Antibody Fv designs against a Staphylococcus YolD-like protein

The target is a YolD-like protein from Staphylococcus: MKVINPDMPVFSEDQLSILNDKITYIMHKNIFCILSYWHNGYIQNIEGLIDRINTLENYIAITKGHDNNEIKIPLNHIVNIDF

The starting Fv, numbered sequentially along each chain, is: VH: EVKLHQSGAELVNPGASVKISCKAPGYSYRSSAMEWVKQRPGHGLEWIGEINPKKQTTNYNEKFKDKATFTADTSSNTAYMQLSSLTSDDSAVYYCAKAPDFYWGQGTTVTVSS VL: DIELTQSPSSMYASLGERVTITCKASQDISEMLNWFQQKPGKSPKTLIYHTDKLADGVPSRFSGSGSGQDYSLIISSLEFEDMGIYYCLQFKSIPETFGGGTKLELK

Computed backbone of the complex, before any changes:
Amino acid sequence: MKVINPDMPVFSEDQLSILNDKITYIMHKNIFCILSYWHNGYIQNIEGLIDRINTLENYIAITKGHDNNEIKIPLNHIVNIDF
Amino acid sequence: EVKLHQSGAELVNPGASVKISCKAPGYSYRSSAMEWVKQRPGHGLEWIGEINPKKQTTNYNEKFKDKATFTADTSSNTAYMQLSSLTSDDSAVYYCAKAPDFYWGQGTTVTVSS
Amino acid sequence: DIELTQSPSSMYASLGERVTITCKASQDISEMLNWFQQKPGKSPKTLIYHTDKLADGVPSRFSGSGSGQDYSLIISSLEFEDMGIYYCLQFKSIPETFGGGTKLELK
């Protein structure tokens, strides 16, 4: 994916609330989702199931498809989540 | 559109139990939550609760917590709802539906007689 | 519990008419709302999920919108097969709750 936005995302208070509600729902109901995140100047997408959020270490853990590979994404790199 | 298949109608005596099945192709620990809904004439639609097949976690509407019990069997691609201590108020059509966009089953009519 | 109030409770409309059905929540539900259609003797059918996402196989004449407490289902040009009862559902808070329904009949 080519560079779309080299800076990390900035959210309003309302945008953060909506994003948090979506993530909570997706985890609660085990919904297959599309997570968009900033990584080294690129917006990347991953499709999978959210395993957990670690607020102490500030990341979200997501497992792609039927792979067992877990990817940890810093919470402040999350751009969007869809389902 | 007809991806969830529920067990057939039940005619049961008061005080008995019934177990409704809901079969979904490919139902596994990776599937989204299965929702259960009650419909009676004059009472609209009521959310009974849900089962998440990952670790078999459940959430119940408090109104139905002592009435309904959810289980899931991924080896048979089937979710179940057991209704216990049946009364006439339990006579209704019961639906399963899969989150998030609610693919609905065809419904199971439960009739509680004397 | 979050209460959903649908308006109107029933209506008549003509073929080709634009139809709007509303669903008002007793509190902010963060766009966590679904719309269903139910025809006599049938199970409900999902039209719209998460406020504005069109379910698979649903005609594009259906759309949804809303935020906060106020949500709408729109049928851009009514067709004969659109008659039935329409329900909203909020999934923000447990227990999830349905609106009382809107019966849509041909004029």
């Amino acid at each position: 994916m080519k560079v779309i936005n080299p800076d990390m995302p900035v959210f309003s208070e309302d945008q953060l609330s909506i994003l948090n509600d979506k993530i909570t729902y997706i985890m609660h109901k085990n919904i297959f989702c599309i997570l968009s995140y900033w990584h080294n100047g690129y917006i990347q997408n991953i499709e999978g199931l959210i395993d957990r959020i670690n607020t102490l270490e500030n990341y979200i853990a997501i497992t792609k498809g039927h792979d067992n590979n877990e990817i940890k994404i810093p919470l402040n790199h999350i751009v969007n989540i869809d389902f | 559109e007809v991806k969830l298949h529920q067990s057939g109608a039940e005619l049961v005596n008061p005080g008995a139990s019934v177990k409704i099945s809901c079969k979904a192709p490919g139902y596994s620990y990776r599937s989204s939550a299965m929702e259960w809904v009650k419909q009676r004439p004059g009472h609209g639609l009521e959310w009974i609760g849900e089962i998440n097949p990952k670790k078999q976690t459940t959430n119940y509407n408090e109104k139905f917590k002592d009435k309904a019990t959810f289980t899931a069997d991924t080896s048979s691609n089937t979710a179940y709802m057991q209704l216990s201590s049946l009364t006439s108020d339990d006579s209704a059509v019961y639906y399963c539906a899969k989150a998030p966009d609610f693919y609905w089953g065809q419904g199971t009519t439960v009739t509680v007689s004397s | 519990d979050i209460e959903l109030t649908q308006s109107p409770s029933s209506m008549y409309a003509s073929l080709g008419e634009r139809v709007t059905i509303t669903c008002k929540a007793s509190q902010d539900i963060s766009e966590m709302l679904n719309w269903f259609q139910q025809k006599p003797g049938k199970s409900p059918k999902t039209l719209i999920y998460h406020t504005d996402k069109l379910a698979d196989g649903v005609p594009s004449r259906f759309s949804g919108s809303g935020s906060g407490q106020d949500y709408s289902l729109i049928i851009s040009s009514l067709e004969f097969e659109d008659m039935g009862i329409y329900y909203c559902l909020q999934f923000k808070s447990i227990p999830e709750t349905f609106g009382g329904g809107t019966k849509l009949e041909l004029k």

All structures and binding effects here come from computation, not measurement.

If we swap in heavy-chain Ser31 to Asp, Ala99 to Tyr and Pro100 to Val, plus light-chain Glu96 to Ala, does the binder hold on differently? Ser31's backbone hydrogen-bonds to target Asn30, Ala99 and Glu96 meet target Lys29, and Pro100 packs against target Tyr25, Ile31 and Phe83.

Prediction: Yes, it loses much of its hold, with no reliable pose. Tyrosine may crowd Lys29 just as a salt bridge disappears. The starting design remains the parent until something beats it.

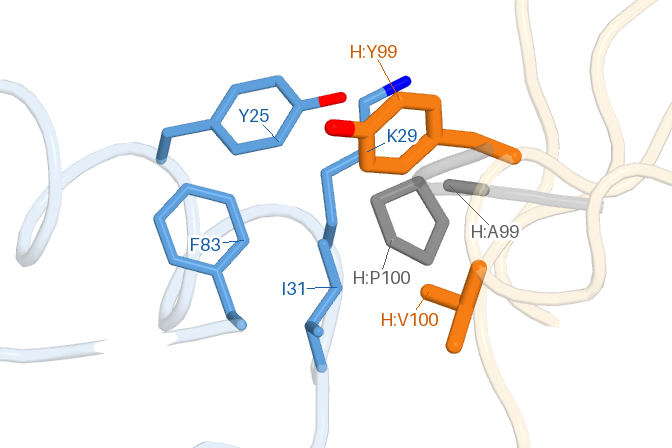
Heavy-chain Ala99 to Tyr and Pro100 to Val near target Tyr25 and Lys29, with old side chains gray, new ones orange and target residues blue. The close-ups each come from a single predicted structure, whose polar contacts are dashed; some don't hold up in repeat predictions, and the text doesn't count them.

If we introduce heavy-chain Glu35 to Ile and Pro100 to Ser, should we expect improvement? Glu35 forms a salt bridge with target Lys29, while Pro100 supplies nonpolar packing.

Prediction: No, expect a decline. The pose is uncertain, but isoleucine cannot balance a lysine's charge, a plausible cost.

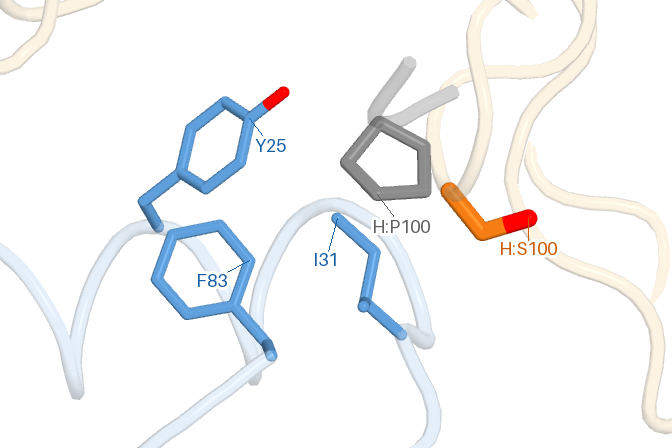
Heavy-chain Pro100 to Ser near target Tyr25, Ile31 and Phe83.

Does heavy-chain Arg30 to His, with light-chain Lys53 to Glu, strengthen binding? Arg30 lies against target Leu49 and His66 and hydrogen-bonds to the Gly65 backbone; Lys53 pairs with target Asp82.

Prediction: No, binding weakens, and no dependable pose emerges. Glutamate could turn attraction to Asp82 into repulsion.

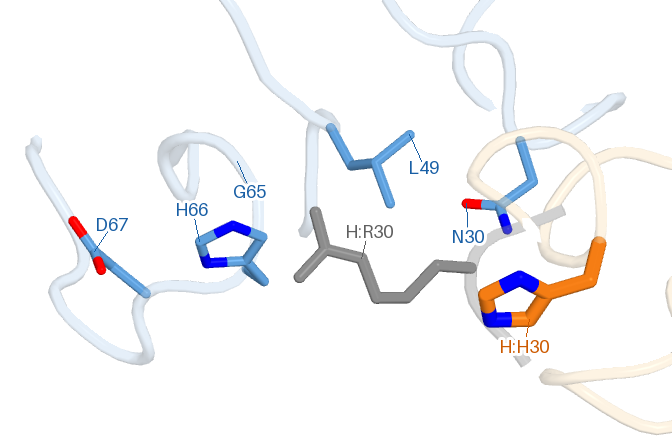
Heavy-chain Arg30 to His near target Leu49, Gly65 and His66.

What's the verdict on heavy-chain Ala33 to Arg with light-chain Lys53 to Ser? Ala33 touches target Lys29 and hydrogen-bonds to it backbone to backbone; Lys53 bridges to target Asp82.

Prediction: Unfavorable, with much weaker binding and an unresolved pose. A long cation probably fits poorly beside Lys29, and serine forfeits the salt bridge.

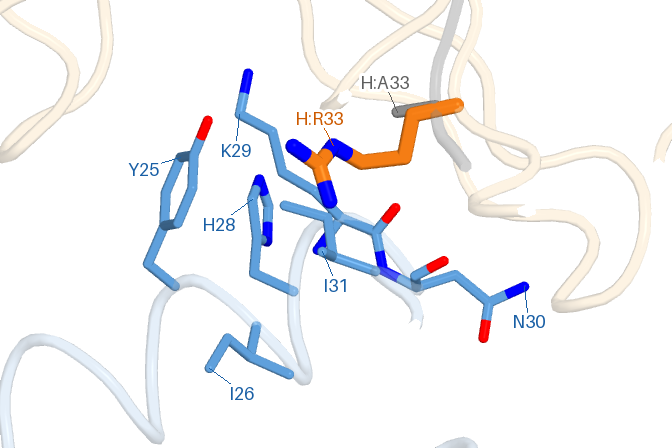
Heavy-chain Ala33 to Arg near target His28 and Lys29.

How is affinity affected by heavy-chain Tyr29 to Phe plus light-chain Glu31 to Ile, Thr51 to Ala and Ser93 to Asp? Tyr29's backbone bonds to target Asn30, Glu31 grazes target Ile18, and the others lack steady contacts.

Prediction: Affinity decreases, and the pose is unclear. These few contacts do not explain why.

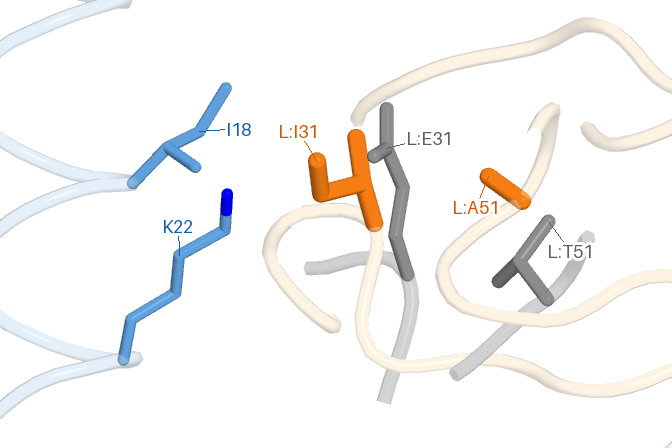
Light-chain Glu31 to Ile and Thr51 to Ala, with target Ile18 and Lys22.

With heavy-chain Ser31 to Arg and Ala33 to Lys, does the grip change? Both original residues make backbone hydrogen bonds, to target Asn30 and Lys29 respectively.

Prediction: Yes, it loosens greatly, leaving no trustworthy pose. Again, added bulk and positive charge near Lys29 are likely culprits.

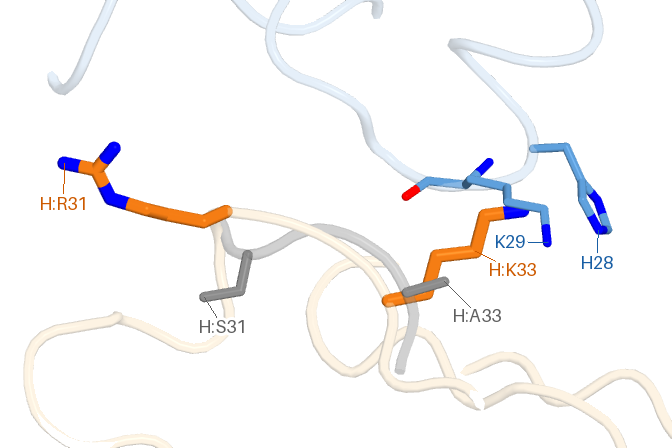
Heavy-chain Ser31 to Arg and Ala33 to Lys near target His28 and Lys29.

Should we expect improvement from heavy-chain Pro100 to Ser plus light-chain Thr51 to Ala, Phe91 to Gly and Ser93 to Asp? Of these, only Pro100 and Phe91 steadily touch the target, both at Tyr25.

Prediction: No, expect no meaningful change. Ser100 still packs against target Ile31, Gly91 only brushes Tyr25, and light-chain Lys92 loses its salt bridge to target Asp21. The original packing seems dispensable, which points toward Glu35 in the earlier design containing Ser100.

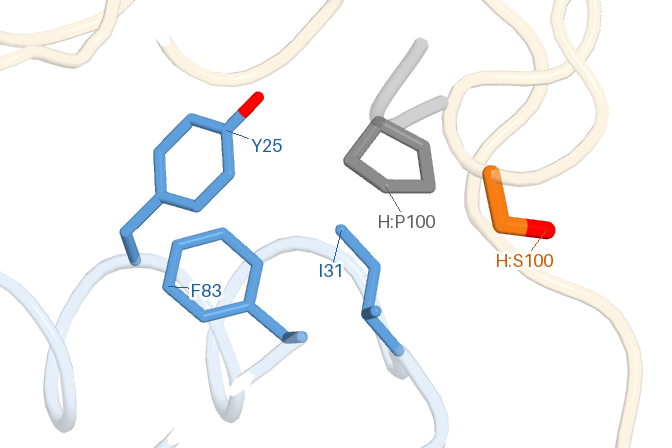
Heavy-chain Pro100 to Ser beside target Tyr25, Ile31 and Phe83.

Do heavy-chain Arg30 to Lys, Ser31 to Asp and Pro100 to Gly, with light-chain Glu96 to Thr, strengthen binding? The originals reach target His66, Asn30, Tyr25 and Lys29, respectively.

Prediction: No, binding stays about the same. Lys30 and Thr96 make no steady contact, Gly100 makes little, and Asp31 keeps the backbone bond. New contacts may compensate, including heavy-chain Lys55 bonding to the target Met27 backbone.

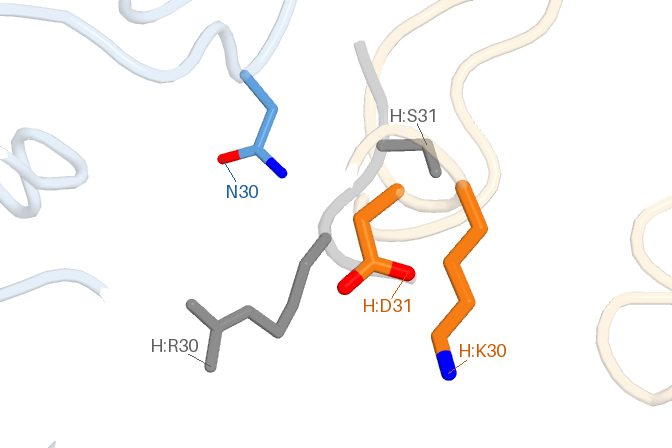
Heavy-chain Arg30 to Lys and Ser31 to Asp near target Asn30.

What's the verdict on heavy-chain Tyr29 to Phe and Arg30 to Lys, with light-chain Glu31 to Gly and Phe91 to Gly? These positions meet target Asn30, His66, Ile18 (faintly) and Tyr25, respectively.

Prediction: Unfavorable, with weaker binding and no settled pose. Lys30 and Gly91 are tolerated in other designs, so suspicion falls on Phe29 or Gly31, though the combination could matter.

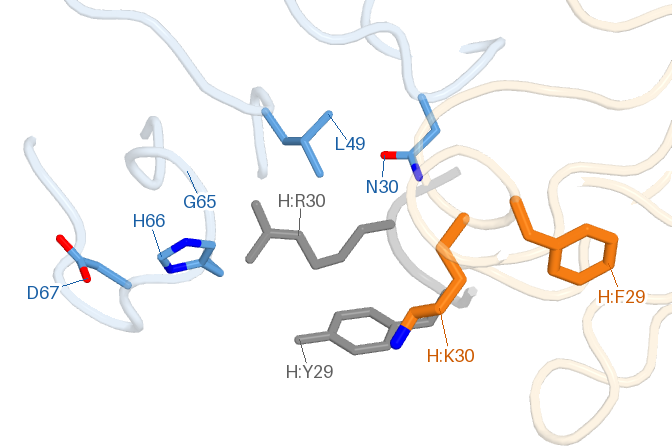
Heavy-chain Tyr29 to Phe and Arg30 to Lys near target Asn30 and His66.

What happens to affinity with heavy-chain Ser32 to Tyr, Ala33 to Val and Asn52 to Gly, plus light-chain Tyr49 to Asn? Ser32 skims target residues 29 to 31, Ala33 holds target Lys29, Asn52 bonds to the target His28 backbone, and framework Tyr49 grazes target Phe83.

Prediction: Affinity decreases sharply, with no credible pose. Tyr32 might crowd the neighboring backbone bonds, but no substitution is isolated.

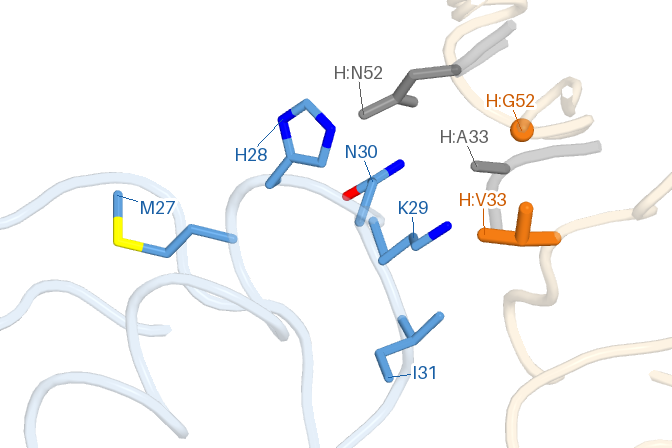
Heavy-chain Ala33 to Val and Asn52 to Gly near target His28 and Lys29.

If we swap in heavy-chain Pro100 to Gly and light-chain Met32 to Phe, Phe91 to Asp and Glu96 to Asp, does the hold change? Pro100, Met32 and Phe91 surround target Tyr25, Met32 also touches target Asp21, and Glu96 pairs with target Lys29.

Prediction: Yes, it holds on far better, and this design becomes the parent. Phe32 spreads across target Asp21, Lys22, Tyr25 and Phe83. Asp91 hydrogen-bonds to Tyr25, Asp96 keeps the salt bridge, and Gly100 makes only slight contact. Tyrosine offers both a ring and a hydroxyl, so an aromatic neighbor plus an acceptor plausibly suits it, though the four substitutions share the credit.

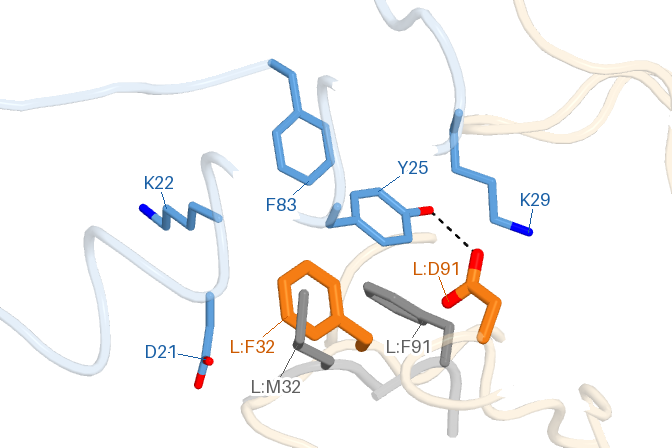
Light-chain Met32 to Phe and Phe91 to Asp around target Asp21, Lys22, Tyr25 and Phe83.

Should heavy-chain Ala33 to Pro with light-chain Asp91 to Met improve the binder? Ala33 makes the backbone bond with target Lys29, and Asp91 bonds to target Tyr25.

Prediction: No, expect a steep decline, without a reliable pose. Proline has no backbone NH to donate and methionine is a poor acceptor, so both bonds may be lost.

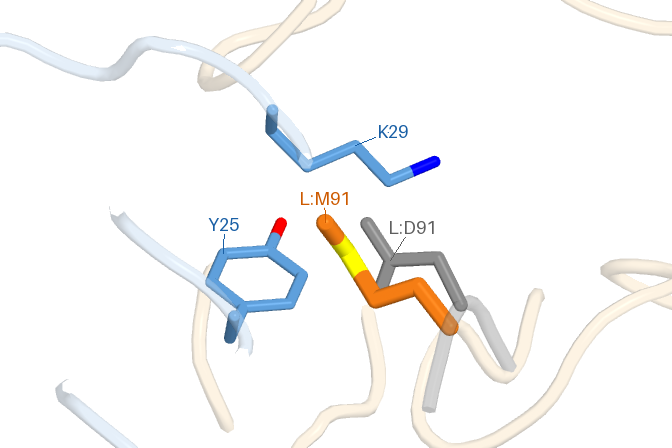
Light-chain Asp91 to Met near target Tyr25 and Lys29.

Does reverting light-chain Phe32 to Met and Asp91 to Phe strengthen binding? Both currently engage target Tyr25.

Prediction: No, binding weakens. The pose shifts, with Met32 against target His28 and Phe91 against target Tyr25, His28 and Lys29. Since heavy-chain Gly100 and light-chain Asp96 remain, the Phe32 and Asp91 pair evidently matters to the parent.

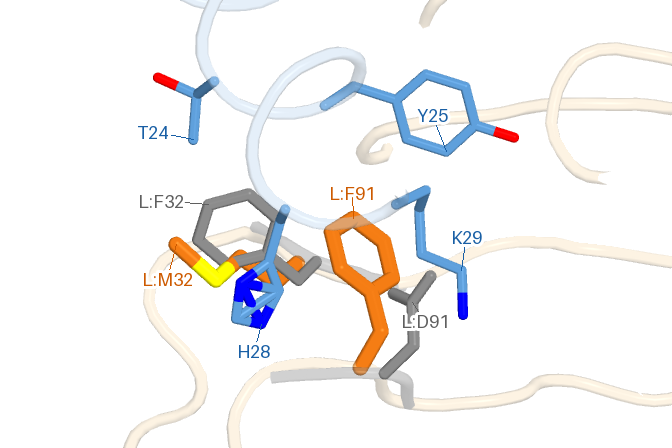
Light-chain Phe32 to Met and Asp91 to Phe near target Tyr25, His28 and Lys29.

What's the verdict on heavy-chain Arg30 to Asn plus light-chain Phe32 to Arg, Lys92 to Arg and Ile94 to Thr? Arg30 lies against target His66, Phe32 covers target Tyr25 and its neighbors, Lys92 touches target Asp21, and Ile94 grazes target His28.

Prediction: Unfavorable, with far weaker binding and no clear pose. Arg32 may replace useful ring packing with repulsion from target Lys22.

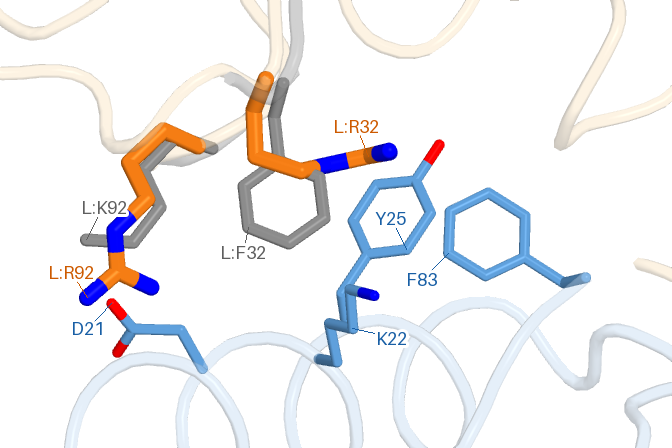
Light-chain Phe32 to Arg and Lys92 to Arg near target Asp21, Lys22 and Tyr25.

How does affinity respond to heavy-chain Arg30 to Ser with light-chain Tyr49 to Val? Arg30 reaches target Leu49, Gly65 and His66, while Tyr49 brushes target Phe83.

Prediction: Affinity decreases. Neither smaller residue keeps steady contact, and light-chain Lys53 loses its bridge to target Asp82. Both edges of the interface probably loosen.

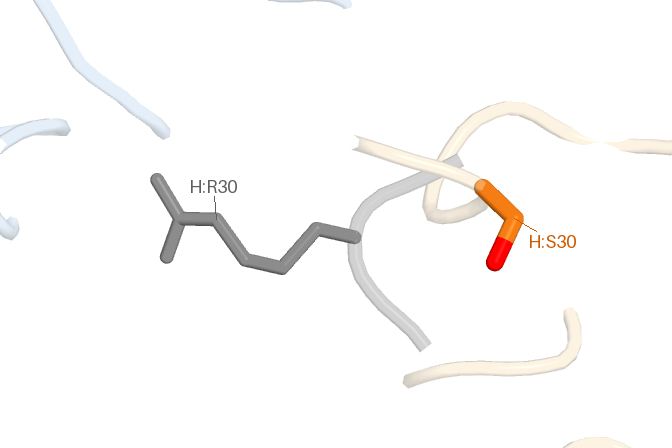
Heavy-chain Arg30 to Ser, with no target residue close enough to draw.

With heavy-chain Arg30 to Phe and light-chain Phe32 to Val, is the hold any different? Arg30 bonds to the target Gly65 backbone, and Phe32 spans target Asp21, Lys22, Tyr25 and Phe83.

Prediction: Yes, much of it is lost, and the pose is doubtful. Valine is probably too short to cover that surface, and Phe30 cannot supply arginine's hydrogen bond.

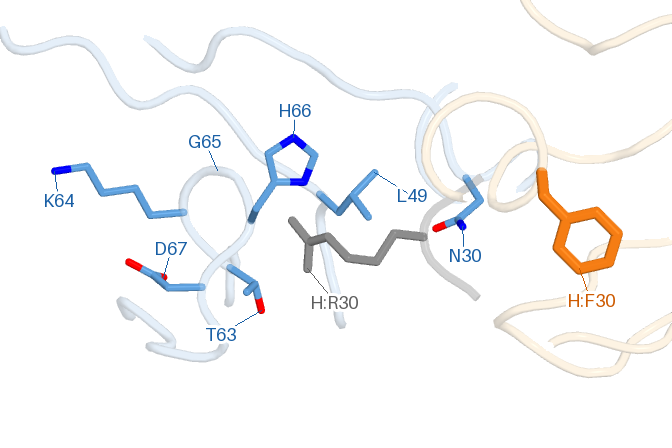
Heavy-chain Arg30 to Phe near target Leu49, Gly65 and His66.

If we introduce heavy-chain Ala33 to Val and Asp101 to Arg, should we expect improvement? Ala33 sits against target Lys29, and Asp101 has no steady contact.

Prediction: Yes, improvement is expected, and this design becomes the parent. Val33 keeps the backbone bond and packing, Arg101 grazes target Phe83, and light-chain Ile94 settles against target His28. Heavy-chain Tyr29, Arg30 and Asn52 lose hydrogen bonds, so contacts do not readily explain the gain. Valine's earlier poor showing probably reflects its accompanying substitutions or the different parent.

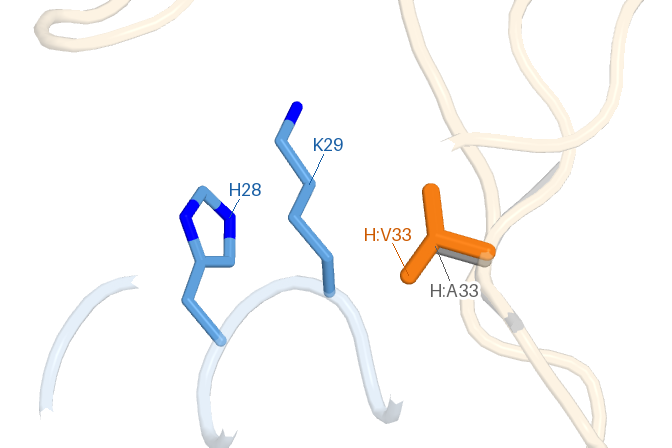
Heavy-chain Ala33 to Val near target His28 and Lys29.

Do heavy-chain Ser31 to Asp and Glu50 to Tyr strengthen binding? Ser31's backbone bonds to target Asn30, while Glu50 hydrogen-bonds to target His28 and pairs with Lys29.

Prediction: No, binding weakens despite new contacts elsewhere. Asp31 keeps its bond, but Tyr50 only skims His28 and Lys29. Asp31 is tolerated in an earlier design, making the lost glutamate the likelier cause.

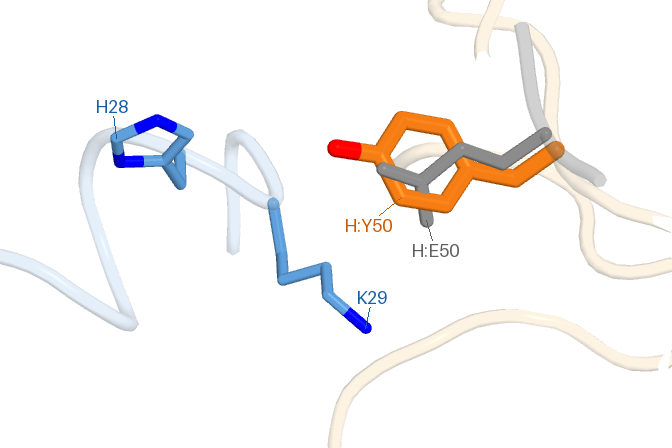
Heavy-chain Glu50 to Tyr near target His28 and Lys29.

The best design overall, predicted to bind far better than the start, carries heavy-chain Val33, Gly100 and Arg101 with light-chain Phe32, Asp91 and Asp96: VH: EVKLHQSGAELVNPGASVKISCKAPGYSYRSSVMEWVKQRPGHGLEWIGEINPKKQTTNYNEKFKDKATFTADTSSNTAYMQLSSLTSDDSAVYYCAKAGRFYWGQGTTVTVSS VL: DIELTQSPSSMYASLGERVTITCKASQDISEFLNWFQQKPGKSPKTLIYHTDKLADGVPSRFSGSGSGQDYSLIISSLEFEDMGIYYCLQDKSIPDTFGGGTKLELK

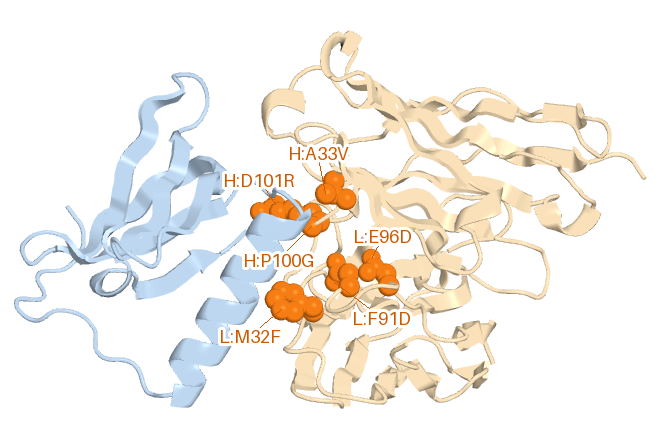
The final complex, with the target pale blue, the binder pale orange and substituted side chains as orange spheres.

What does this target want? The predictions favor acids around target Lys29, at heavy-chain 35 and 50 and, less strictly, light-chain 96. They favor compact nonpolar residues at heavy-chain 33 and 99, with backbone bonds from heavy-chain 31 and 33 to target Asn30 and Lys29. For target Tyr25, they favor an aromatic ring at light-chain 32 paired with a hydrogen-bond acceptor at 91, while heavy-chain 100 can be small. Light-chain Tyr49 and Lys53 are best kept for target Phe83 and Asp82.

Judging from combined substitutions, they argue against long cations or proline at heavy-chain 33, losing the acids at heavy-chain 35 or 50, and giving up the ring at light-chain 32.